Interviewer: What is the target, and where does the binder sit?

Designer: It is fatty acid binding protein 5, from Sauria. A 91-residue minibinder lays two helices against a methionine-rich helical stretch and the neighbouring strands and loops. All structures and binding outcomes here are computed predictions, not measurements.

Interviewer: The target sequence is: MAIDALLGKWCLVSSEGFEEYMKELGVGMAMRKMGSMAKPDVYIIKDGDTITIKTESTFKTSQFSFKLGEKFEENTLDGRKTQTLVSLKDDGSLIQEQEWDGKKTTITRKLVDGQLVVVSSVPLSDLQVLLVGSLKCNS

The starting binder, our first reference, is: SRFDHLSDRTREELVEFLFRAFQHYLEFLRAAGGAEEREEILEEYIDQFLYMADDKGVDIPRRRVRRLYDELYAESSDRARRRILRRFIQN

Co-folded model of the target and the binder:
């Protein structure tokens, strides 16, 4: 299954659960509030076998690069240092698994009706973040 | 200005973002239980301002950012607060 359908620039359309998710991760109040106010653009870029996911907003910009199926160390936007594995499922979903300090999060990126749907979850909690982006941005 | 390498549009977006962040800062202060908690809230906001500034390639002293927050707090008008922020970013 090709990654090509996920490539491009995605603008935030809506989000749900973001502040509570960050609180569960131990993110401080100022960062949670400023992060939730930031309406990021997300870029998914492929150069050969290397995929880059870039998040860009008024508050801050971050990015990370990887190859599917190869573990790497990720410095997350919120300051965690994780062991991360990104894989592509048969249904076209991009699955990012992060592990640090005995904890785990899963971030799923999937196309639903032409929109990029990003769901972040913690296995020991029902908390989820839903980010929905459109392929074309007006930012 | 320390922000001169940013475009006019980026500076205006930053002003509005910081104004809204300040409004939330005030909400946290109103809910705070005392002077110690209010100082902790201010310190966190200054930390995040400096983090954002670093992301934009802006090197600015912590004391300068604290003075900005003091100025904003002393003001009661949204228009005046935006003016202070605009001056800070553009000057």
């Amino acid at each position: 299954m090709a990654i090509d359908a996920l490539l491009g620039k995605w603008c935030l359309v809506s989000s749900e659960g973001f502040e509570e998710y960050m609180k569960e991760l131990g993110v401080g109040m100022a960062m949670r509030k400023m992060g939730s106010m930031a309406k990021p653009d997300v870029y998914i870029i492929k150069d050969g076998d290397t995929i880059t996911i870039k998040t860009e907003s008024t508050f801050k910009t971050s990015q990370f690069s990887f190859k599917l199926g190869e573990k790497f160390e990720e410095n997350t936007l919120d300051g965690r240092k994780t062991q991360t594995l990104v894989s592509l499922k048969d249904d076209g979903s991009l699955i990012q698994e992060q592990e640090w300090d005995g904890k785990k999060t899963t971030i799923t990126r999937k196309l639903v009706d032409g929109q990029l749907v990003v769901v972040s979850s913690v296995p020991l909690s029902d908390l989820q973040v839903l980010l929905v982006g459109s392929l074309k941005c007006n930012s | 200005s320390r922000f001169d390498h940013l475009s006019d549009r980026t500076r205006e977006e930053l002003v509005e973002f910081l104004f809204r962040a300040f409004q939330h800062y005030l909400e946290f202060l109103r809910a705070a239980g005392g002077a110690e908690e209010r100082e902790e809230i201010l310190e966190e906001y200054i930390d995040q301002f400096l983090y954002m500034a670093d992301d934009k390639g802006v090197d600015i002293p912590r004391r300068r950012v604290r003075r900005l927050y003091d100025e904003l707090y002393a003001e009661s008008s949204d228009r005046a607060r935006r003016r202070i922020l605009r001056r800070f970013i553009q000057n």

Is alanine in place of the binder's Gln48 good or bad for binding?

Designer: Bad: predicted binding falls sharply. Gln48, on the second helix, rests against the target's Ala30, Met31 and Met34, and with alanine the binder cannot be placed reliably. This particular design may depend on that packing, but without a trustworthy structure the cause is uncertain.

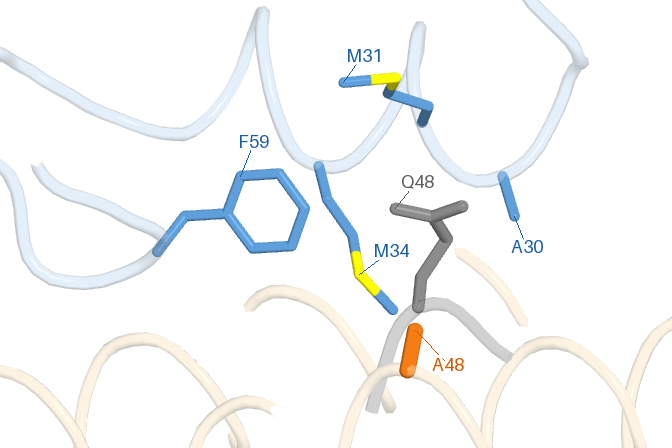
Alanine (orange) in place of the binder's Gln48 (gray), overlaid on the earlier pose, with the target's Ala30, Met31, Met34 and Phe59 in blue. Each close-up shows one of several predicted models, with close polar atoms joined by dashes; the discussion ignores those that don't recur across predictions.

Interviewer: I'm worried that tyrosine in place of the binder's Phe17 might wreck binding. Should I be?

Designer: Yes, binding is predicted to be far worse. Phe17, on the first helix, nestles among the target's Met34, Met37, Thr58 and Phe59, while the variant finds no convincing position. Tyrosine adds only a hydroxyl, but burying a polar group in such greasy surroundings is probably costly.

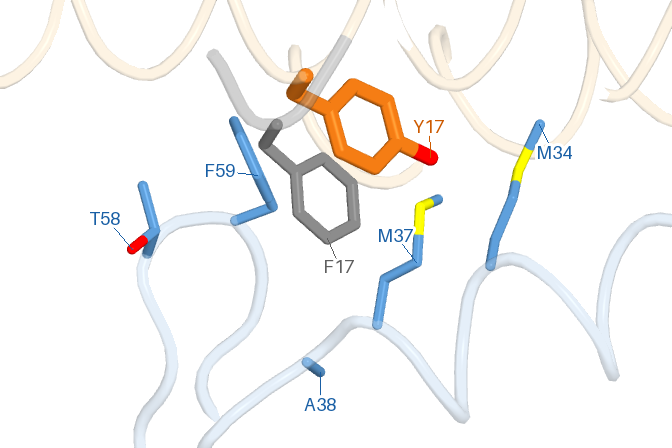
Tyrosine in place of the binder's Phe17, with the target's Met34, Met37, Thr58 and Phe59.

Interviewer: Quick question: does tyrosine in place of the binder's Gln48 improve binding?

Designer: No, it is predicted to bind much worse. The glutamine's fit against the target's Ala30, Met31 and Met34 gives way to an uncertain complex. A rigid aromatic ring may be too bulky here.

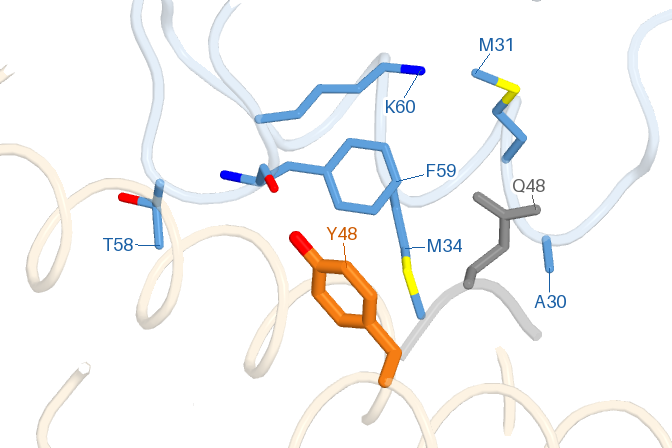
Tyrosine in place of the binder's Gln48, overlaid on the earlier pose, with the target's Ala30, Met31, Met34 and Phe59.

Interviewer: Should I prioritize valine in place of Gln48 when choosing which binders to make?

Designer: No, deprioritize it; expected binding drops steeply. Valine is nonpolar, like the target residues that the glutamine touches, yet no dependable arrangement emerges. It branches close to the backbone, which may suit this helix poorly.

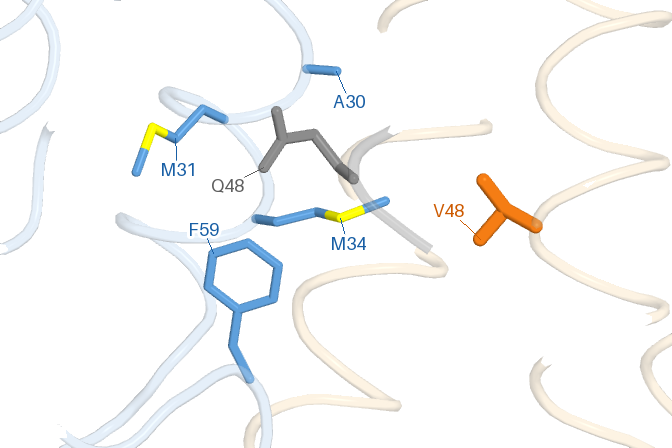
Valine in place of the binder's Gln48, overlaid on the earlier pose, with the target's Ala30, Met31, Met34 and Phe59.

Interviewer: Would a binder with serine in place of Asp4 bind less well than the reference?

Designer: No, it is predicted to bind better. Position 4 lies in a loop near the binder's amino terminus, where neither residue keeps in touch with the target. The mutation removes a negative charge, but the contacts do not explain the gain. Ser4 becomes part of the reference.

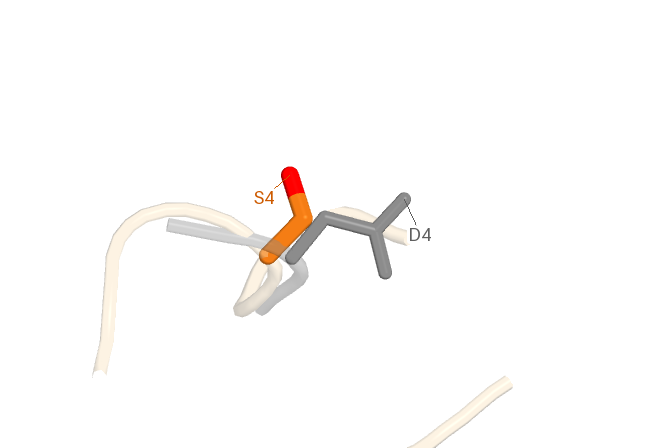
Serine in place of the binder's Asp4, with no target residue close enough to draw.

Interviewer: Good or bad for binding: threonine in place of the binder's Phe28?

Designer: Neither, according to the prediction. Phe28, on the first helix, covers the target's Met29 and Lys33, whereas threonine reaches only Met29. Meanwhile the binder's Tyr45 gains the target's Met29 and loses Met34. Threonine's methyl group may preserve enough nonpolar contact to get by. The reference keeps Phe28.

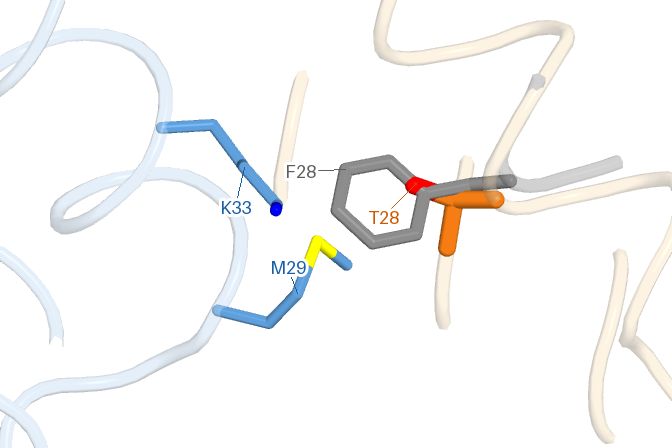
Threonine in place of the binder's Phe28, with the target's Met29 and Lys33.

Interviewer: Should I worry that lysine in place of the binder's Gln48 might ruin binding?

Designer: No, it seems to leave predicted binding alone. In the current reference, Gln48 touches the target's Ala30, Met31, Met34 and Phe59, and lysine keeps all but Phe59. Its flexible, unbranched chain probably packs much as glutamine's does, suggesting that the amide itself is dispensable. This round leaves the reference unchanged.

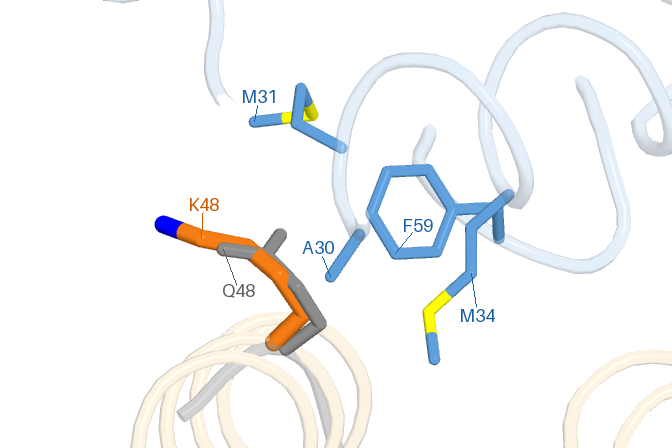
Lysine in place of the binder's Gln48, with the target's Ala30, Met31, Met34 and Phe59.

Interviewer: Does tryptophan in place of Phe17 make the binder bind better?

Designer: No, modelled binding is far worse. Tryptophan still meets the target's Met34, Met37, Thr58 and Phe59, but loses the contact with Ala38 that phenylalanine makes in this reference. That alone hardly explains so large a drop. Taken with tyrosine, it suggests a pocket suited to a plain phenyl ring, with little tolerance for extra bulk or polarity.

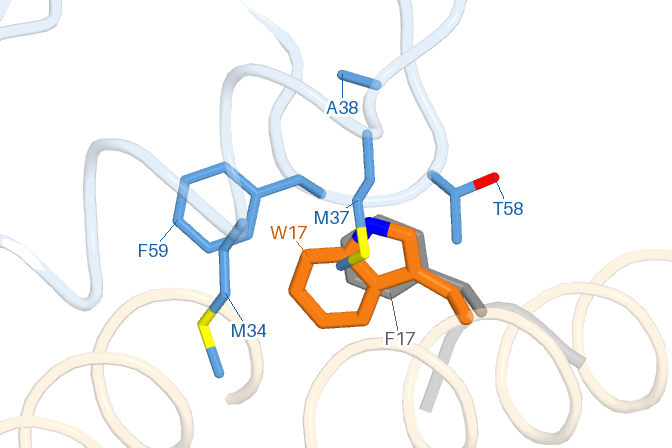
Tryptophan in place of the binder's Phe17, with the target's Met34, Met37, Ala38, Thr58 and Phe59.

Interviewer: Does leucine in place of the binder's Asp55 deserve priority?

Designer: No, computed binding falls a long way. Asp55, on the second helix, lies against the target's Lys60, forms a salt bridge with it and hydrogen bonds to the backbone of Thr61. Leucine's side chain can make neither polar interaction, which may be why the variant has no well-defined place on the target.

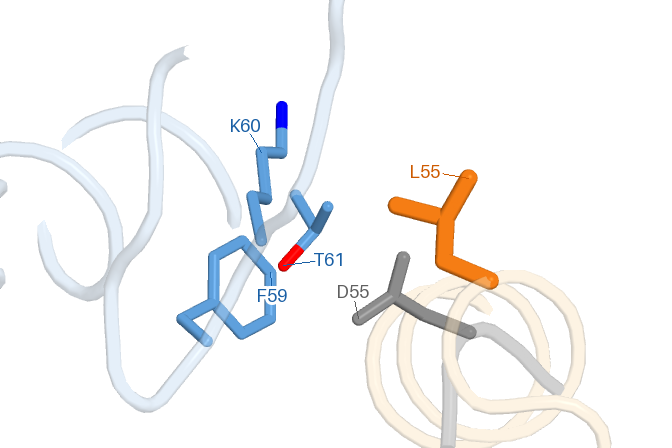
Leucine in place of the binder's Asp55, with the target's Phe59, Lys60 and Thr61.

Interviewer: Would a binder with glutamate in place of Asp55 bind less well than the reference?

Designer: Yes, less well in the prediction. Glutamate keeps the charge but only grazes the target's Lys60 and Thr61. The binder's Tyr51 also loses its packing against the target's Met31 and Phe59, and its hydrogen bond to the backbone of Leu77. Length apparently matters as well as charge, with an extra methylene enough to unsettle the neighbourhood.

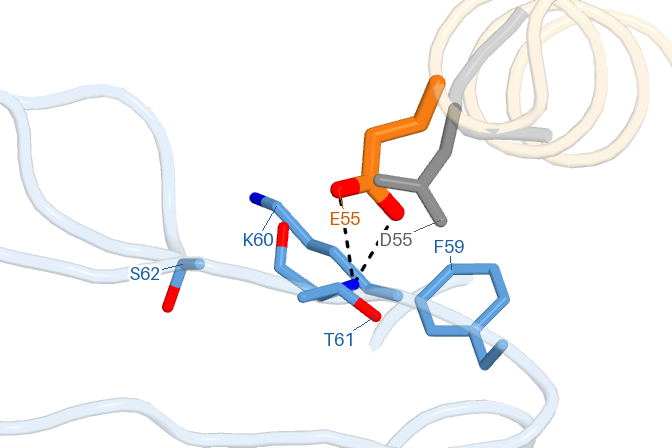
Glutamate in place of the binder's Asp55, with the target's Phe59, Lys60, Thr61 and Ser62.

Interviewer: Is leucine in place of the binder's Lys56 good or bad?

Designer: Bad, with a large predicted loss of binding. Lys56, on the second helix, donates a hydrogen bond to the backbone of the target's Thr58. With leucine, the binder's placement becomes doubtful. The target's loop likely wants a polar partner, which a shorter hydrocarbon side chain cannot supply.

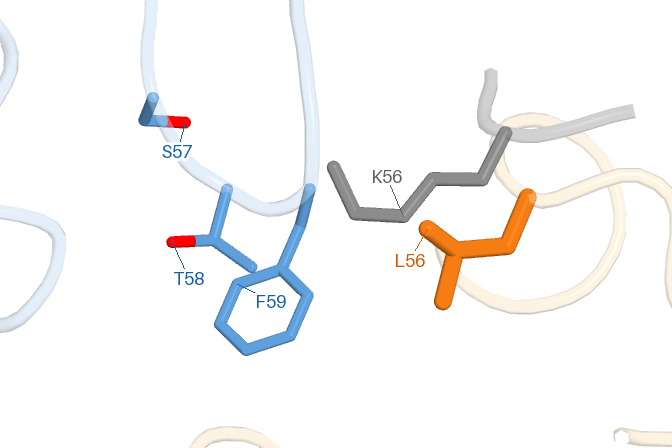
Leucine in place of the binder's Lys56, with the target's Ser57, Thr58 and Phe59.

Interviewer: I'm concerned that tryptophan in place of the binder's Tyr45 might spoil binding. Should I be?

Designer: No, it is expected to enhance it. Tyr45, on the second helix, touches the target's Ala30 and Met34. Tryptophan keeps both and extends to Met29 and Lys33. Its broader ring plausibly covers more of this helical surface, where methionines and the hydrocarbon stem of lysine offer nonpolar packing. Trp45 joins Ser4 in the reference.

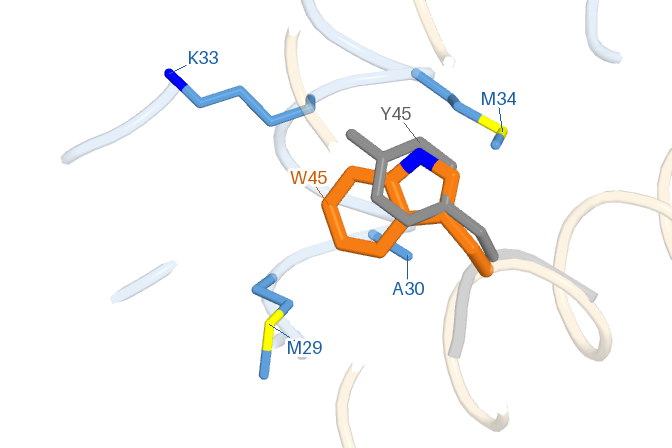
Tryptophan in place of the binder's Tyr45, with the target's Met29, Ala30, Lys33 and Met34.

Interviewer: Quickly, does aspartate in place of the binder's Phe28 strengthen binding?

Designer: No, predicted binding weakens. Aspartate keeps the target's Met29 but loses Lys33, despite their opposite charges. The binder's Ile41 also slips off the target's Met29, while its Glu44 gains packing on the target's Ala30. Since threonine loses Lys33 without harm in the earlier reference, the likelier problem is a charge beside the greasy methionine.

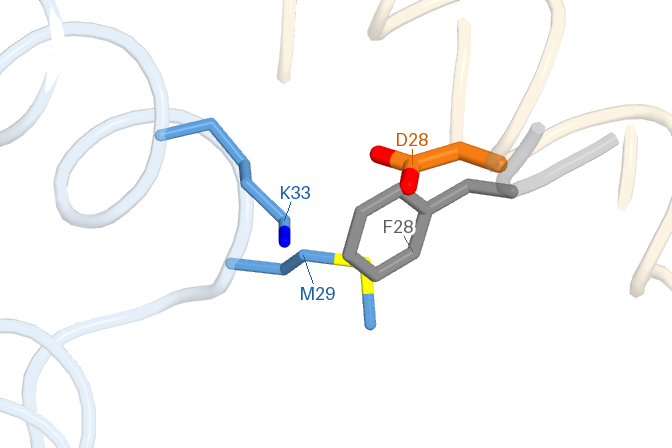
Aspartate in place of the binder's Phe28, with the target's Met29 and Lys33.

Interviewer: Should I prioritize binders with aspartate in place of Glu12?

Designer: There is no particular reason to; predicted binding is about the same. Position 12 is on the first helix, and neither acid makes lasting contact with the target, so shortening it probably matters little. Glu12 stays.

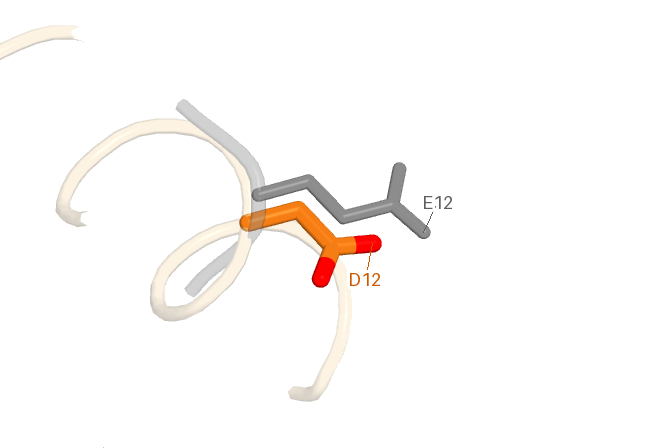
Aspartate in place of the binder's Glu12, with no target residue near enough to show.

Interviewer: Would valine in place of the binder's Leu29 weaken binding relative to the reference?

Designer: No, it is modelled to bind about as well. This first-helix position remains nonpolar and has no consistent target partner before or after. The reference keeps leucine.

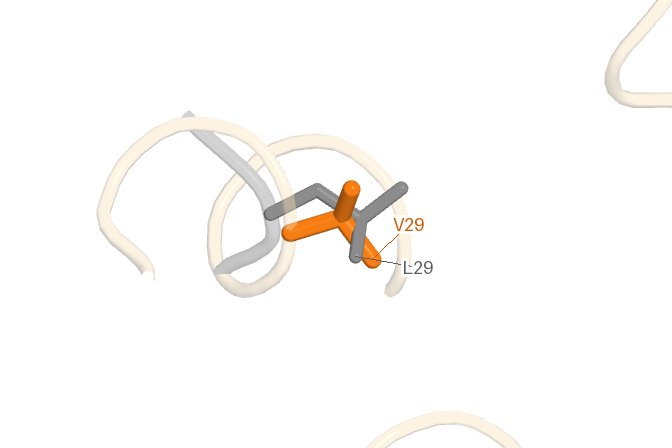
Valine in place of the binder's Leu29, with no target residue close enough to appear.

Interviewer: Good or bad for binding: isoleucine in place of the binder's Leu14?

Designer: Neither; computed binding hardly moves. Leu14, on the first helix, just brushes the target's Thr58, and isoleucine sits against it more fully. That extra contact seems too minor to matter, and Leu14 stays.

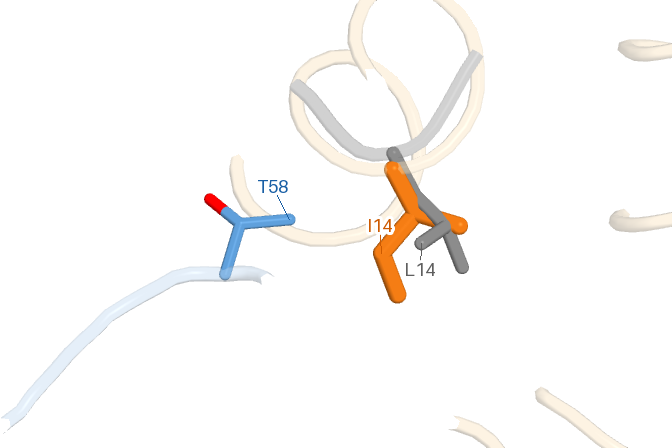
Isoleucine in place of the binder's Leu14, with the target's Thr58.

Interviewer: I'm worried that alanine in place of the binder's Gln48 might wreck binding in the current reference. Should I be?

Designer: No, here it is predicted to improve binding, and it is carried forward. Alanine touches the target's Ala30, Met31 and Met34, just as glutamine does. A small, helix-favoring residue may fit this nonpolar patch without burying an amide. Yet the same mutation does badly in the first round, before Ser4 and Trp45 are present. Perhaps Trp45 now supplies enough packing nearby, but no variant separates its influence from that of Ser4.

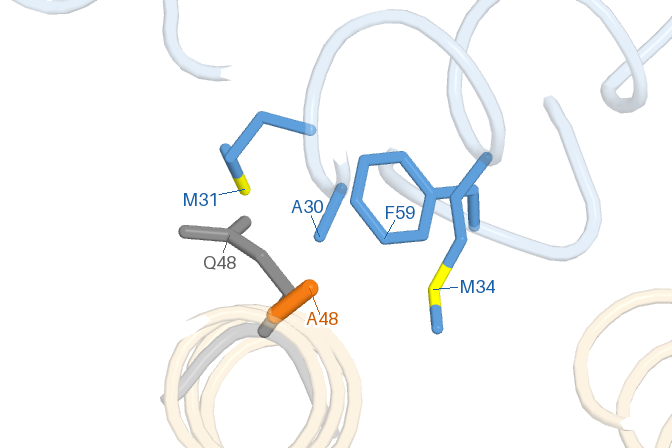
Alanine in place of the binder's Gln48, with the target's Ala30, Met31, Met34 and Phe59.

Interviewer: Which design comes out best overall?

Designer: The one combining Ser4, Trp45 and Ala48. It is predicted to bind far better than the start, and its interface is modelled with confidence.

Its sequence is: SRFSHLSDRTREELVEFLFRAFQHYLEFLRAAGGAEEREEILEEWIDAFLYMADDKGVDIPRRRVRRLYDELYAESSDRARRRILRRFIQN

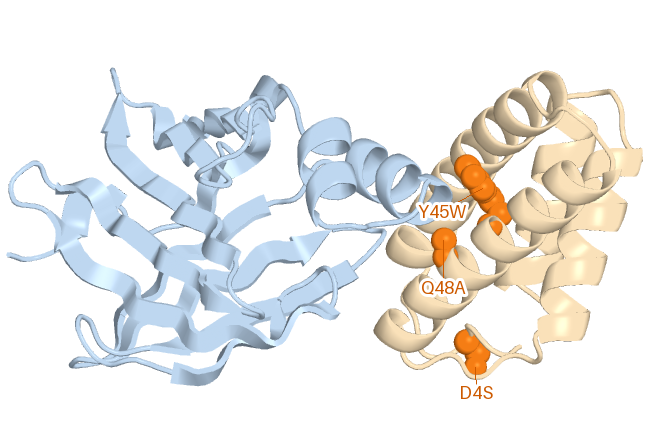
The whole final complex, with the target pale blue, the binder pale orange and its changed side chains, Ser4, Trp45 and Ala48, as orange spheres.

Interviewer: So what does this target want from a binder?

Designer: The predictions favor close nonpolar packing over its methionines and Phe59. The binder's Phe17 sits among the target's Met34, Met37, Thr58 and Phe59, while a broad ring, Trp45, covers the target's Ala30, Lys33 and Met34. Alanine is favored at binder position 48 once Ser4 and Trp45 are present, so a rejected mutation can be worth revisiting. The binder's Ala21, His24, Phe28, Ile41, Tyr51 and Met52 complete the packing, though of these only Phe28 is varied, and it tolerates threonine.

Around that core, the predictions favor polar side chains of matching reach. The binder's short Asp55 pairs with the target's Lys60 and the backbone of Thr61, and its long Lys56 reaches the target's backbone at Ser57 and Thr58. The binder's Glu44 and Tyr51 add hydrogen bonds to the target's backbone, although no mutation tests them.

In the binder, the predictions argue against tyrosine or tryptophan at 17, aspartate at 28, leucine at 55 or 56, glutamate at 55 and, at least in the starting design, tyrosine or valine at 48.